A binder for this ankyrin repeat family protein faced a mixed chemical problem: exposed hydrophobic side chains on the target's helices lay among acidic loops and arginines. Covering nonpolar surface is generally favorable, but stripping water from nearby charges is costly unless they find new partners.

Target sequence: MLYGGNRTNTNGYRYQRTLDAPTQKLFKAIDDENLEAFKQALEGDADVNAFDEGYTPLMTIIMNGDDSPICLKMMMLLLQHQSLNINAQETKERNTALHLAFRMENRNFVQMLLRACLQTQE

Starting design, a three-helix minibinder of 67 residues: RLSRDEQLEAGEARARRRSAALRRALQEKGLAFLRAKGVPVEGLFSSDSSQENYDNLAEVVLEVAAQ

Modelled complex:
């Protein structure tokens, strides 16, 4: 099926489906802080807007923290991705990635996200 | 591995140890964003509490960024 991957119905967040292989690899690469696997997942057409346990890849990078040089690079690559929905909201409290970065007081991630928001105003 | 909610809680625990100097640096970035958007910034630092000033700035920034 064309919407939300082959197994997702119209109510996807309510009926969590198995993520496809490149998208699973993307989330695992973030957890492992493995930049090469992260790049490979992106080249394998991972869904950069997918939800894993209610959080997007952008949000899971933020959870690792901006004192990780690898996560800084992952953030940079993800923000350059043309399909990224920077305003996606996690499923529990409807917070965006920028909200989470402020809550974690991640100076570098806040700066990167704000700059990206200014660039998308065009 | 930790669940995503547990990862979020761990990140927030790390944030509670951050200094007032880091919080001020974050405020400056938020102010620069608001100025770039043409949003008035007078009065945003009216509280004696640095945490309250940070939270108030963040709320305005988040609202503007969502537009």
């Amino acid at each position: 099926m064309l919407y939300g991957g082959n197994r997702t119905n119209t109510n996807g967040y309510r009926y969590q489906r198995t993520l496809d292989a490149p998208t699973q690899k993307l989330f695992k690469a973030i957890d492992d802080e493995n930049l090469e696997a992260f790049k490979q997942a992106l080249e394998g057409d991972a869904d950069v807007n997918a939800f894993d346990e209610g959080y997007t890849p952008l949000m899971t990078i933020i959870m690792n923290g901006d004192d990780s040089p690898i996560c800084l690079k992952m953030m940079m690559l993800l923000l350059q991705h043309q399909s990224l929905n920077i305003n996606a909201q996690e499923t529990k409290e409807r917070n965006t990635a920028l909200h989470l970065a402020f809550r974690m007081e991640n100076r570098n991630f806040v700066q990167m996200l704000l700059r990206a928001c200014l660039q998308t105003q065009e | 591995r930790l669940s995503r909610d547990e990862q979020l809680e761990a990140g927030e625990a790390r944030a509670r140890r951050r200094s007032a100097a880091l919080r001020r640096a974050l405020q400056e970035k938020g102010l620069a964003f608001l100025r770039a958007k043409g949003v008035p910034v007078e009065g945003l630092f009216s509280s004696d509490s640095s945490q309250e000033n940070y939270d108030n700035l963040a709320e305005v920034v988040l609202e503007v960024a969502a537009q």

All structures and binding effects described here came from computation, not experiment. Each step was compared with the baseline, the best design up to that point.

## Step 1: R4Y

R4Y was predicted to destabilize the complex severely. In the binder's first helix, Arg4 had formed salt bridges with target Asp31 and Asp52 and rested against Tyr55 and Thr60. The variant could not be placed reliably, suggesting that the starting design depended on that positive charge.

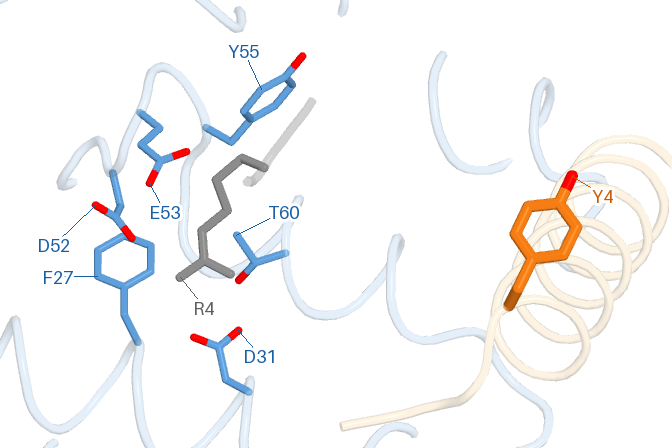
R4Y beside target Asp31, Asp52 and Tyr55, with the old side chain gray, the new one orange and target residues blue. The close-ups each come from a single predicted structure, whose polar contacts are dashed; a bond that most other predictions lack is treated as absent in the text.

## Step 2: G11R

With G11R, predicted affinity fell sharply. Gly11, in binder helix 1, had only grazed target Met104. No dependable arrangement emerged with arginine, perhaps because a large side chain crowded this close approach.

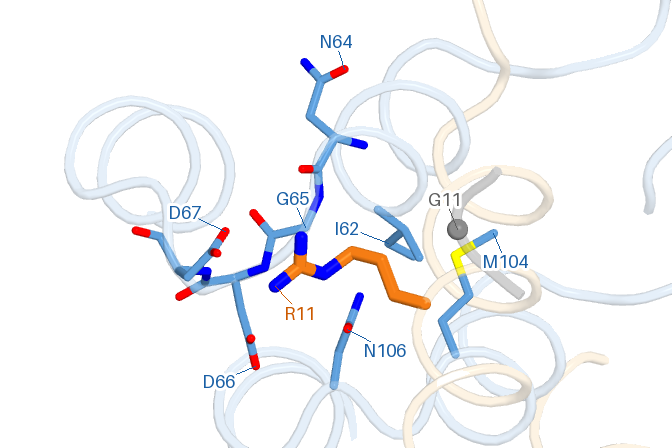
G11R near target Asn64, Asp66 and Met104.

## Step 3: A66R

A66R was predicted to weaken binding greatly. Ala66, at the end of binder helix 3, had no consistent partner on the target, and the variant's placement was uncertain. The contacts did not explain the loss.

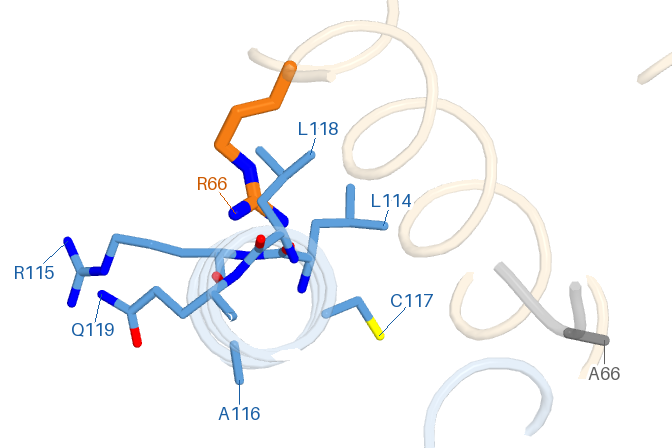
A66R with target Leu114, Arg115 and Leu118.

## Step 4: L8N

L8N reduced predicted binding. Leu8 of binder helix 1 had nestled against target Tyr55 and Met104. Asparagine, similar in size but polar, probably suited these neighbors poorly, although no reliable structure showed how.

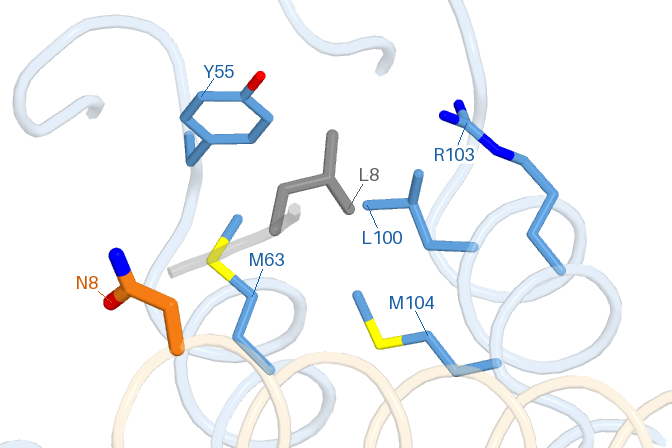
L8N among target Tyr55, Met63 and Met104.

## Step 5: G11N/A36S

The G11N/A36S variant was predicted to bind far more weakly. Binder Gly11 had skimmed target Met104, while Ala36 in helix 2 had touched target Leu118. Crowding at the former or added polarity at the latter might explain the poorly defined complex, but their effects could not be separated.

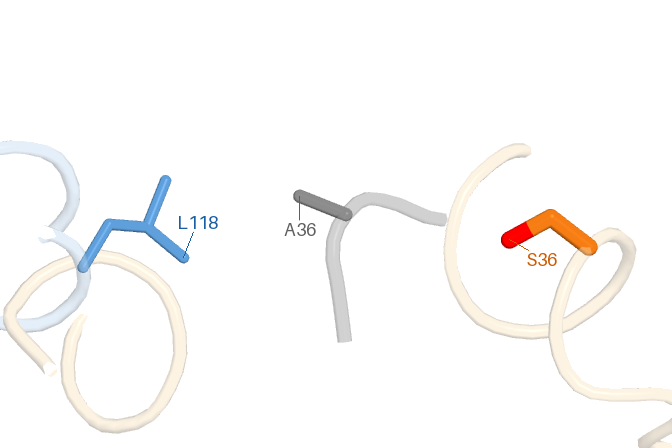
A36S next to target Leu118.

## Step 6: L22F/L26Y

Predicted affinity fell with L22F/L26Y. Both leucines of binder helix 2 had leaned on target Arg107, and Leu26 had also met target Glu105 and Val110. The aromatic pair may have been too bulky, though its contacts remained unresolved.

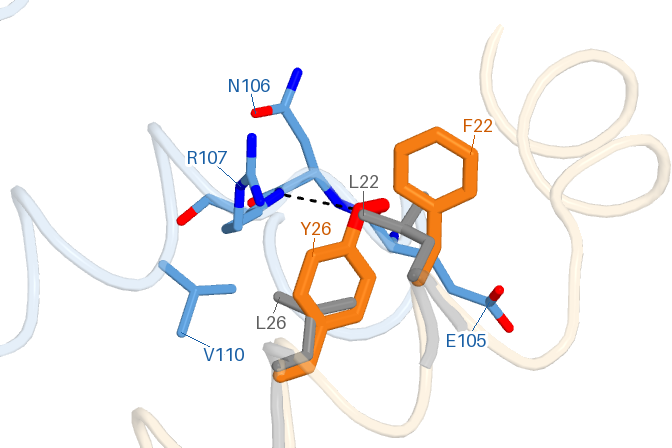
L22F/L26Y beside target Glu105, Arg107 and Val110.

## Step 7: L8G

L8G was predicted to destabilize the complex. It removed the binder side chain that had met target Tyr55 and Met104, and left the docking uncertain. Together with L8N, this suggested a need for nonpolar bulk, though glycine may also have loosened the helix.

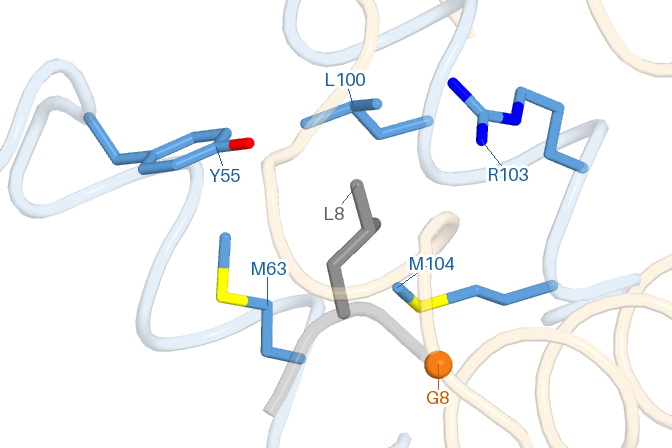
L8G among target Tyr55, Leu100 and Met104.

## Step 8: R4G

Predicted binding was greatly reduced by R4G. Glycine could supply neither Arg4's salt bridges to the target aspartates nor its packing against target Tyr55. Either loss could explain why no clear binding geometry appeared.

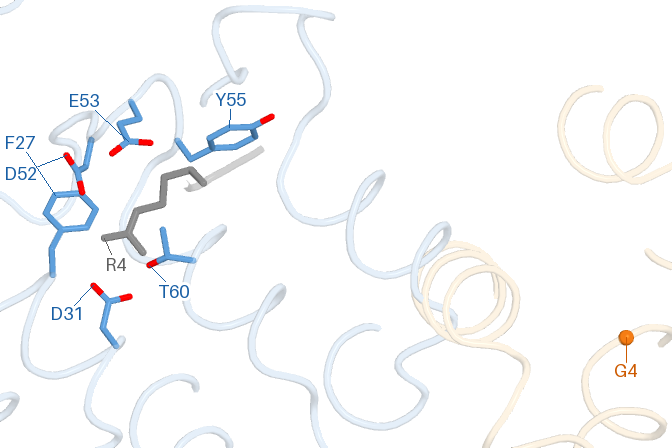
R4G near target Asp31, Asp52 and Tyr55.

## Step 9: E12P

E12P caused a steep fall in predicted affinity. Binder Glu12 had paired with target Arg103, whereas the variant had no trustworthy placement. Proline lacks both the charge and a backbone amide hydrogen, so it probably disturbed helix 1 as well. The starting design remained the baseline.

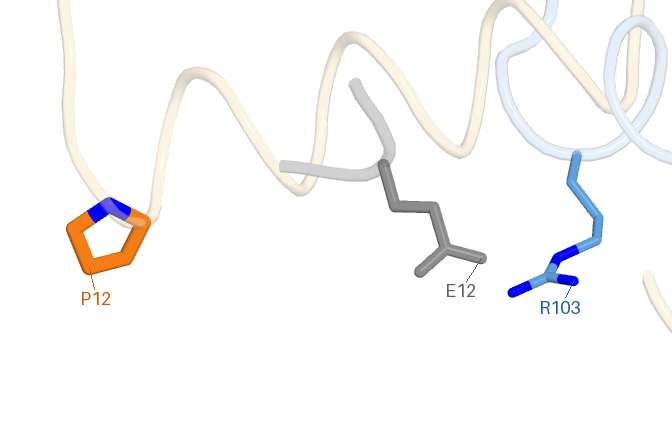
E12P opposite target Arg103.

## Step 10: Q7R/L26I

Q7R/L26I was predicted to strengthen binding greatly, and became the baseline. In binder helix 1, Gln7 had lain against target Met63; Arg7 formed a salt bridge with target Asp31 and a hydrogen bond with Asn64. Binder Ile26 kept the leucine's partners and added target Phe102.

Elsewhere, binder Arg4 gained a hydrogen bond to target Thr60 and contact with Met63. Binder Arg1 lost its salt bridges to target Asp52 and Glu53, and binder Arg14 its hydrogen bond to the target backbone. Better charge pairing and a closer hydrophobic fit were both plausible, but neither mutation was tested alone.

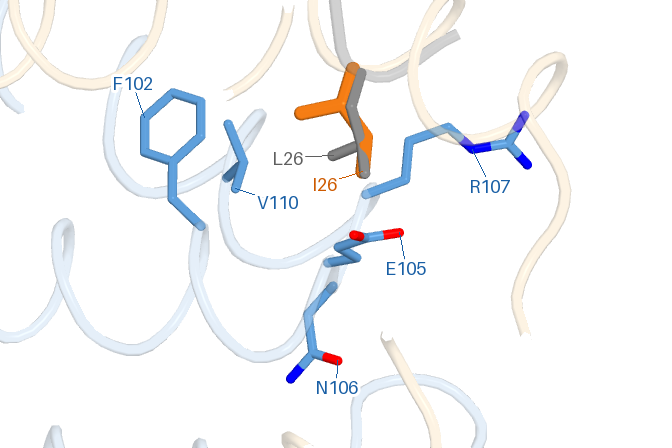
L26I among target Phe102, Glu105, Arg107 and Val110.

## Step 11: R4Y

Applied to this baseline, R4Y raised predicted affinity and was carried forward. Binder Tyr4 gave up arginine's salt bridges but hydrogen-bonded to target Asp52 and lay against Asp52, Glu53, Tyr55, Thr60 and Met63. Binder Leu8 also gained contact with target Met63.

The same mutation had been strongly unfavorable in step 1. One interpretation was that binder Arg7 now satisfied target Asp31, freeing position 4 to trade charge for aromatic packing. A rejected mutation can therefore deserve another try once its neighbors change.

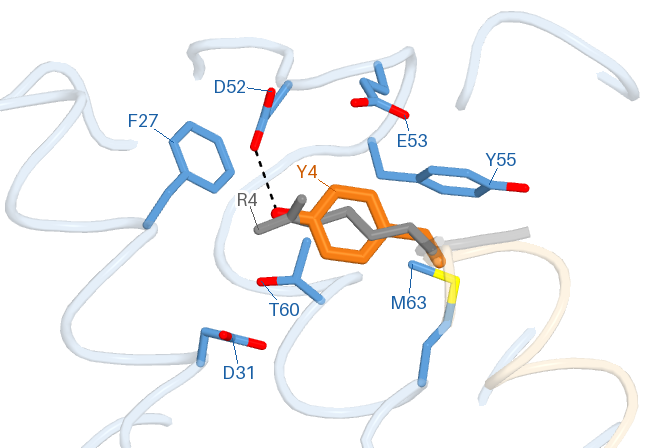
R4Y among target Asp52, Tyr55, Thr60 and Met63.

## Step 12: R7Y

R7Y was predicted to destabilize the complex severely. Binder Arg7 had engaged target Asp31 and Asn64, and the tyrosine variant found no convincing orientation. With position 4 already neutral, the charge at position 7 was probably hard to spare.

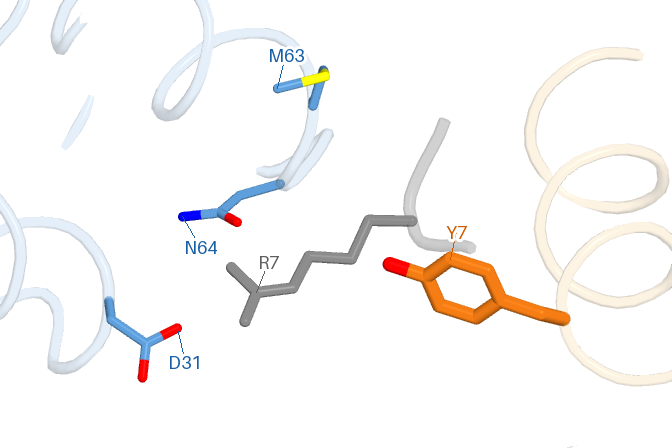
R7Y beside target Asp31, Met63 and Asn64.

## Step 13: K29D/A66R

K29D/A66R left predicted binding essentially unchanged and was not kept. In binder helix 2, Lys29 had touched target Gln111. Asp29 retained that contact, added a hydrogen bond to it and formed a salt bridge with target Arg107. Binder Arg66, like the alanine, merely brushed target Asn87, while binder Leu62 lost contact with target Phe102. Gains and losses may have cancelled.

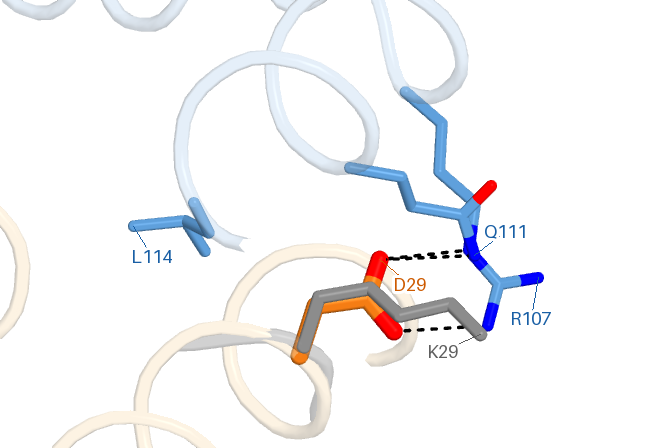
K29D near target Arg107, Gln111 and Leu114.

## Step 14: R23K

The R23K variant was predicted to bind much more weakly. Arg23 of binder helix 2 had formed a salt bridge with target Glu105; lysine still touched that residue but lost the bridge. Since the charge was conserved, arginine's reach and hydrogen-bonding geometry appeared to matter.

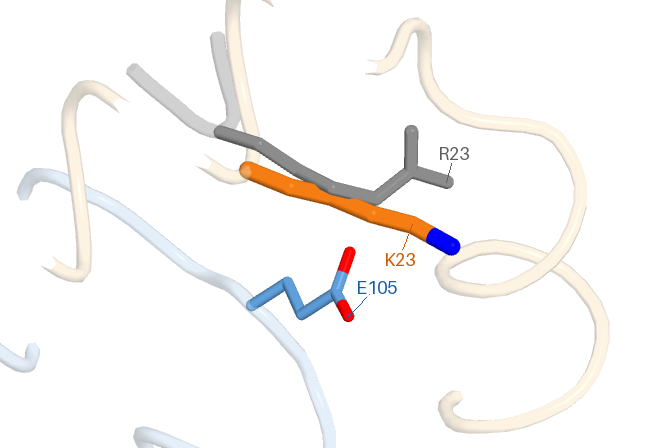
R23K opposite target Glu105.

## Step 15: E12K/A36G

E12K/A36G was predicted to weaken binding. Binder Lys12 put a positive charge beside target Arg103, where glutamate had made a salt bridge, and binder Gly36 retained little of alanine's contact with target Leu118. Repulsion, lost packing or both could have been responsible, and a new salt bridge from binder Asp5 to target Lys92 apparently did not compensate.

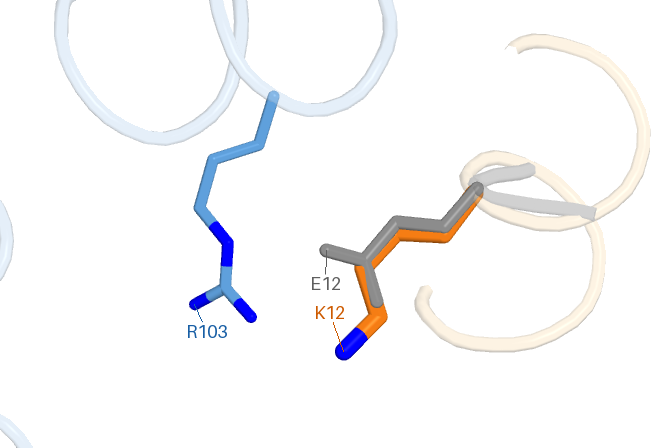
E12K beside target Arg103.

## Step 16: F33Q

Predicted affinity dropped sharply with F33Q. Phe33, in binder helix 2, had covered target Leu114, Cys117 and Leu118. Glutamine made no lasting contact and the binder sat differently, suggesting that the ring had anchored it on this hydrophobic patch.

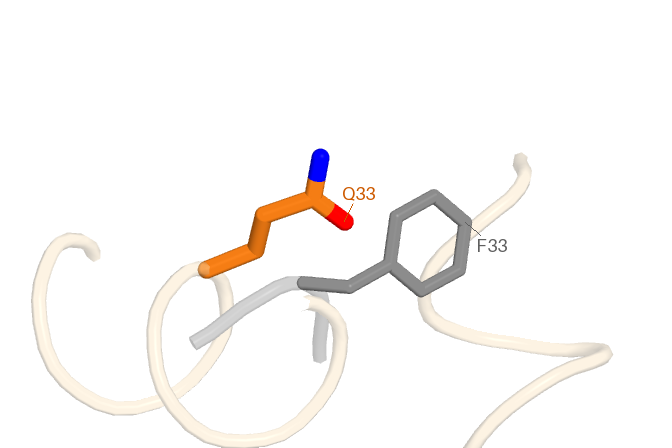
F33Q with the old binder overlaid on the variant's placement and no target residues drawn.

## Step 17: A15S/V61L

A15S/V61L greatly reduced predicted binding. Ala15 in binder helix 1 had fitted against target Met104 and Glu105, and Val61 in helix 3 against target Phe102. The variant's interface was unresolved, so added polarity and extra bulk both remained possible causes.

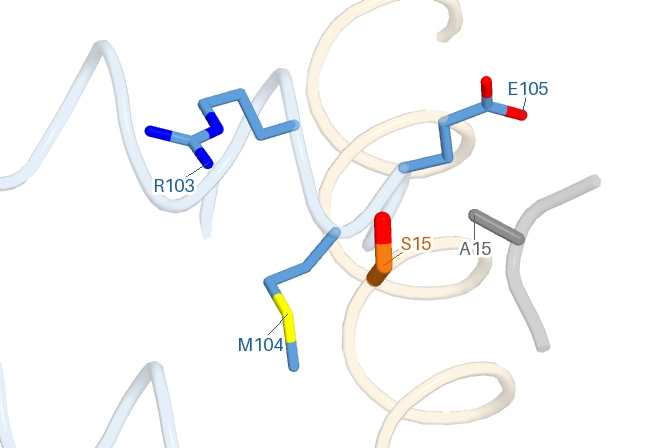
A15S near target Arg103, Met104 and Glu105.

## What the predictions favored

The best design was Q7R/L26I/R4Y, predicted to bind far more tightly than the start through a confidently modelled interface.

Final sequence: RLSYDERLEAGEARARRRSAALRRAIQEKGLAFLRAKGVPVEGLFSSDSSQENYDNLAEVVLEVAAQ

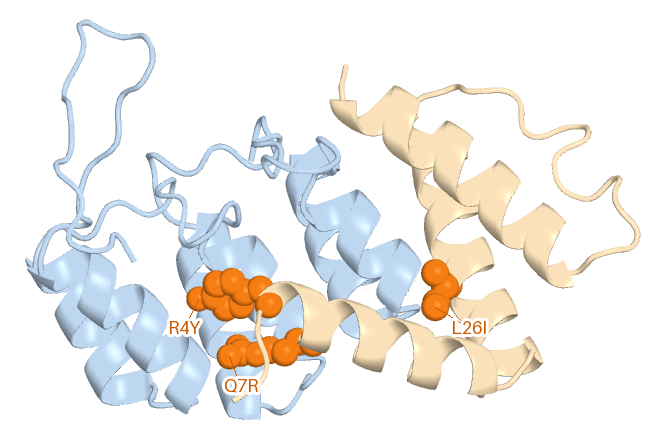
The final complex, with the target pale blue, the binder pale orange and the R4Y/Q7R/L26I side chains as orange spheres.

On binder helix 1, the predictions favored arginine at position 7, facing target Asp31, and tyrosine at position 4, against target Asp52 and Tyr55. That tyrosine helped only once Q7R/L26I was present. Position 8 suited a hydrophobic side chain near target Met63 and Met104, and the best design kept an acid at position 12 opposite target Arg103.

On helix 2, they favored arginine at position 23 for target Glu105 and phenylalanine at position 33 for the patch around target Leu114. Binder Ile26 joined Tyr54, Ala58, Val61 and Leu62 of helix 3 around target Phe102. Evidence for binder Ile26 and Val61, and for the small Ala15 and Ala36, came only from paired mutations.

The predictions argued against polar replacements for binder Leu8 or Phe33, glycine at position 4 or 8, bulk at 11, proline at 12, lysine at 23 and paired aromatics at 22 and 26. Overall, they favored closely fitted nonpolar side chains on the target's hydrophobic patches, bordered by charges with the reach to meet their partners.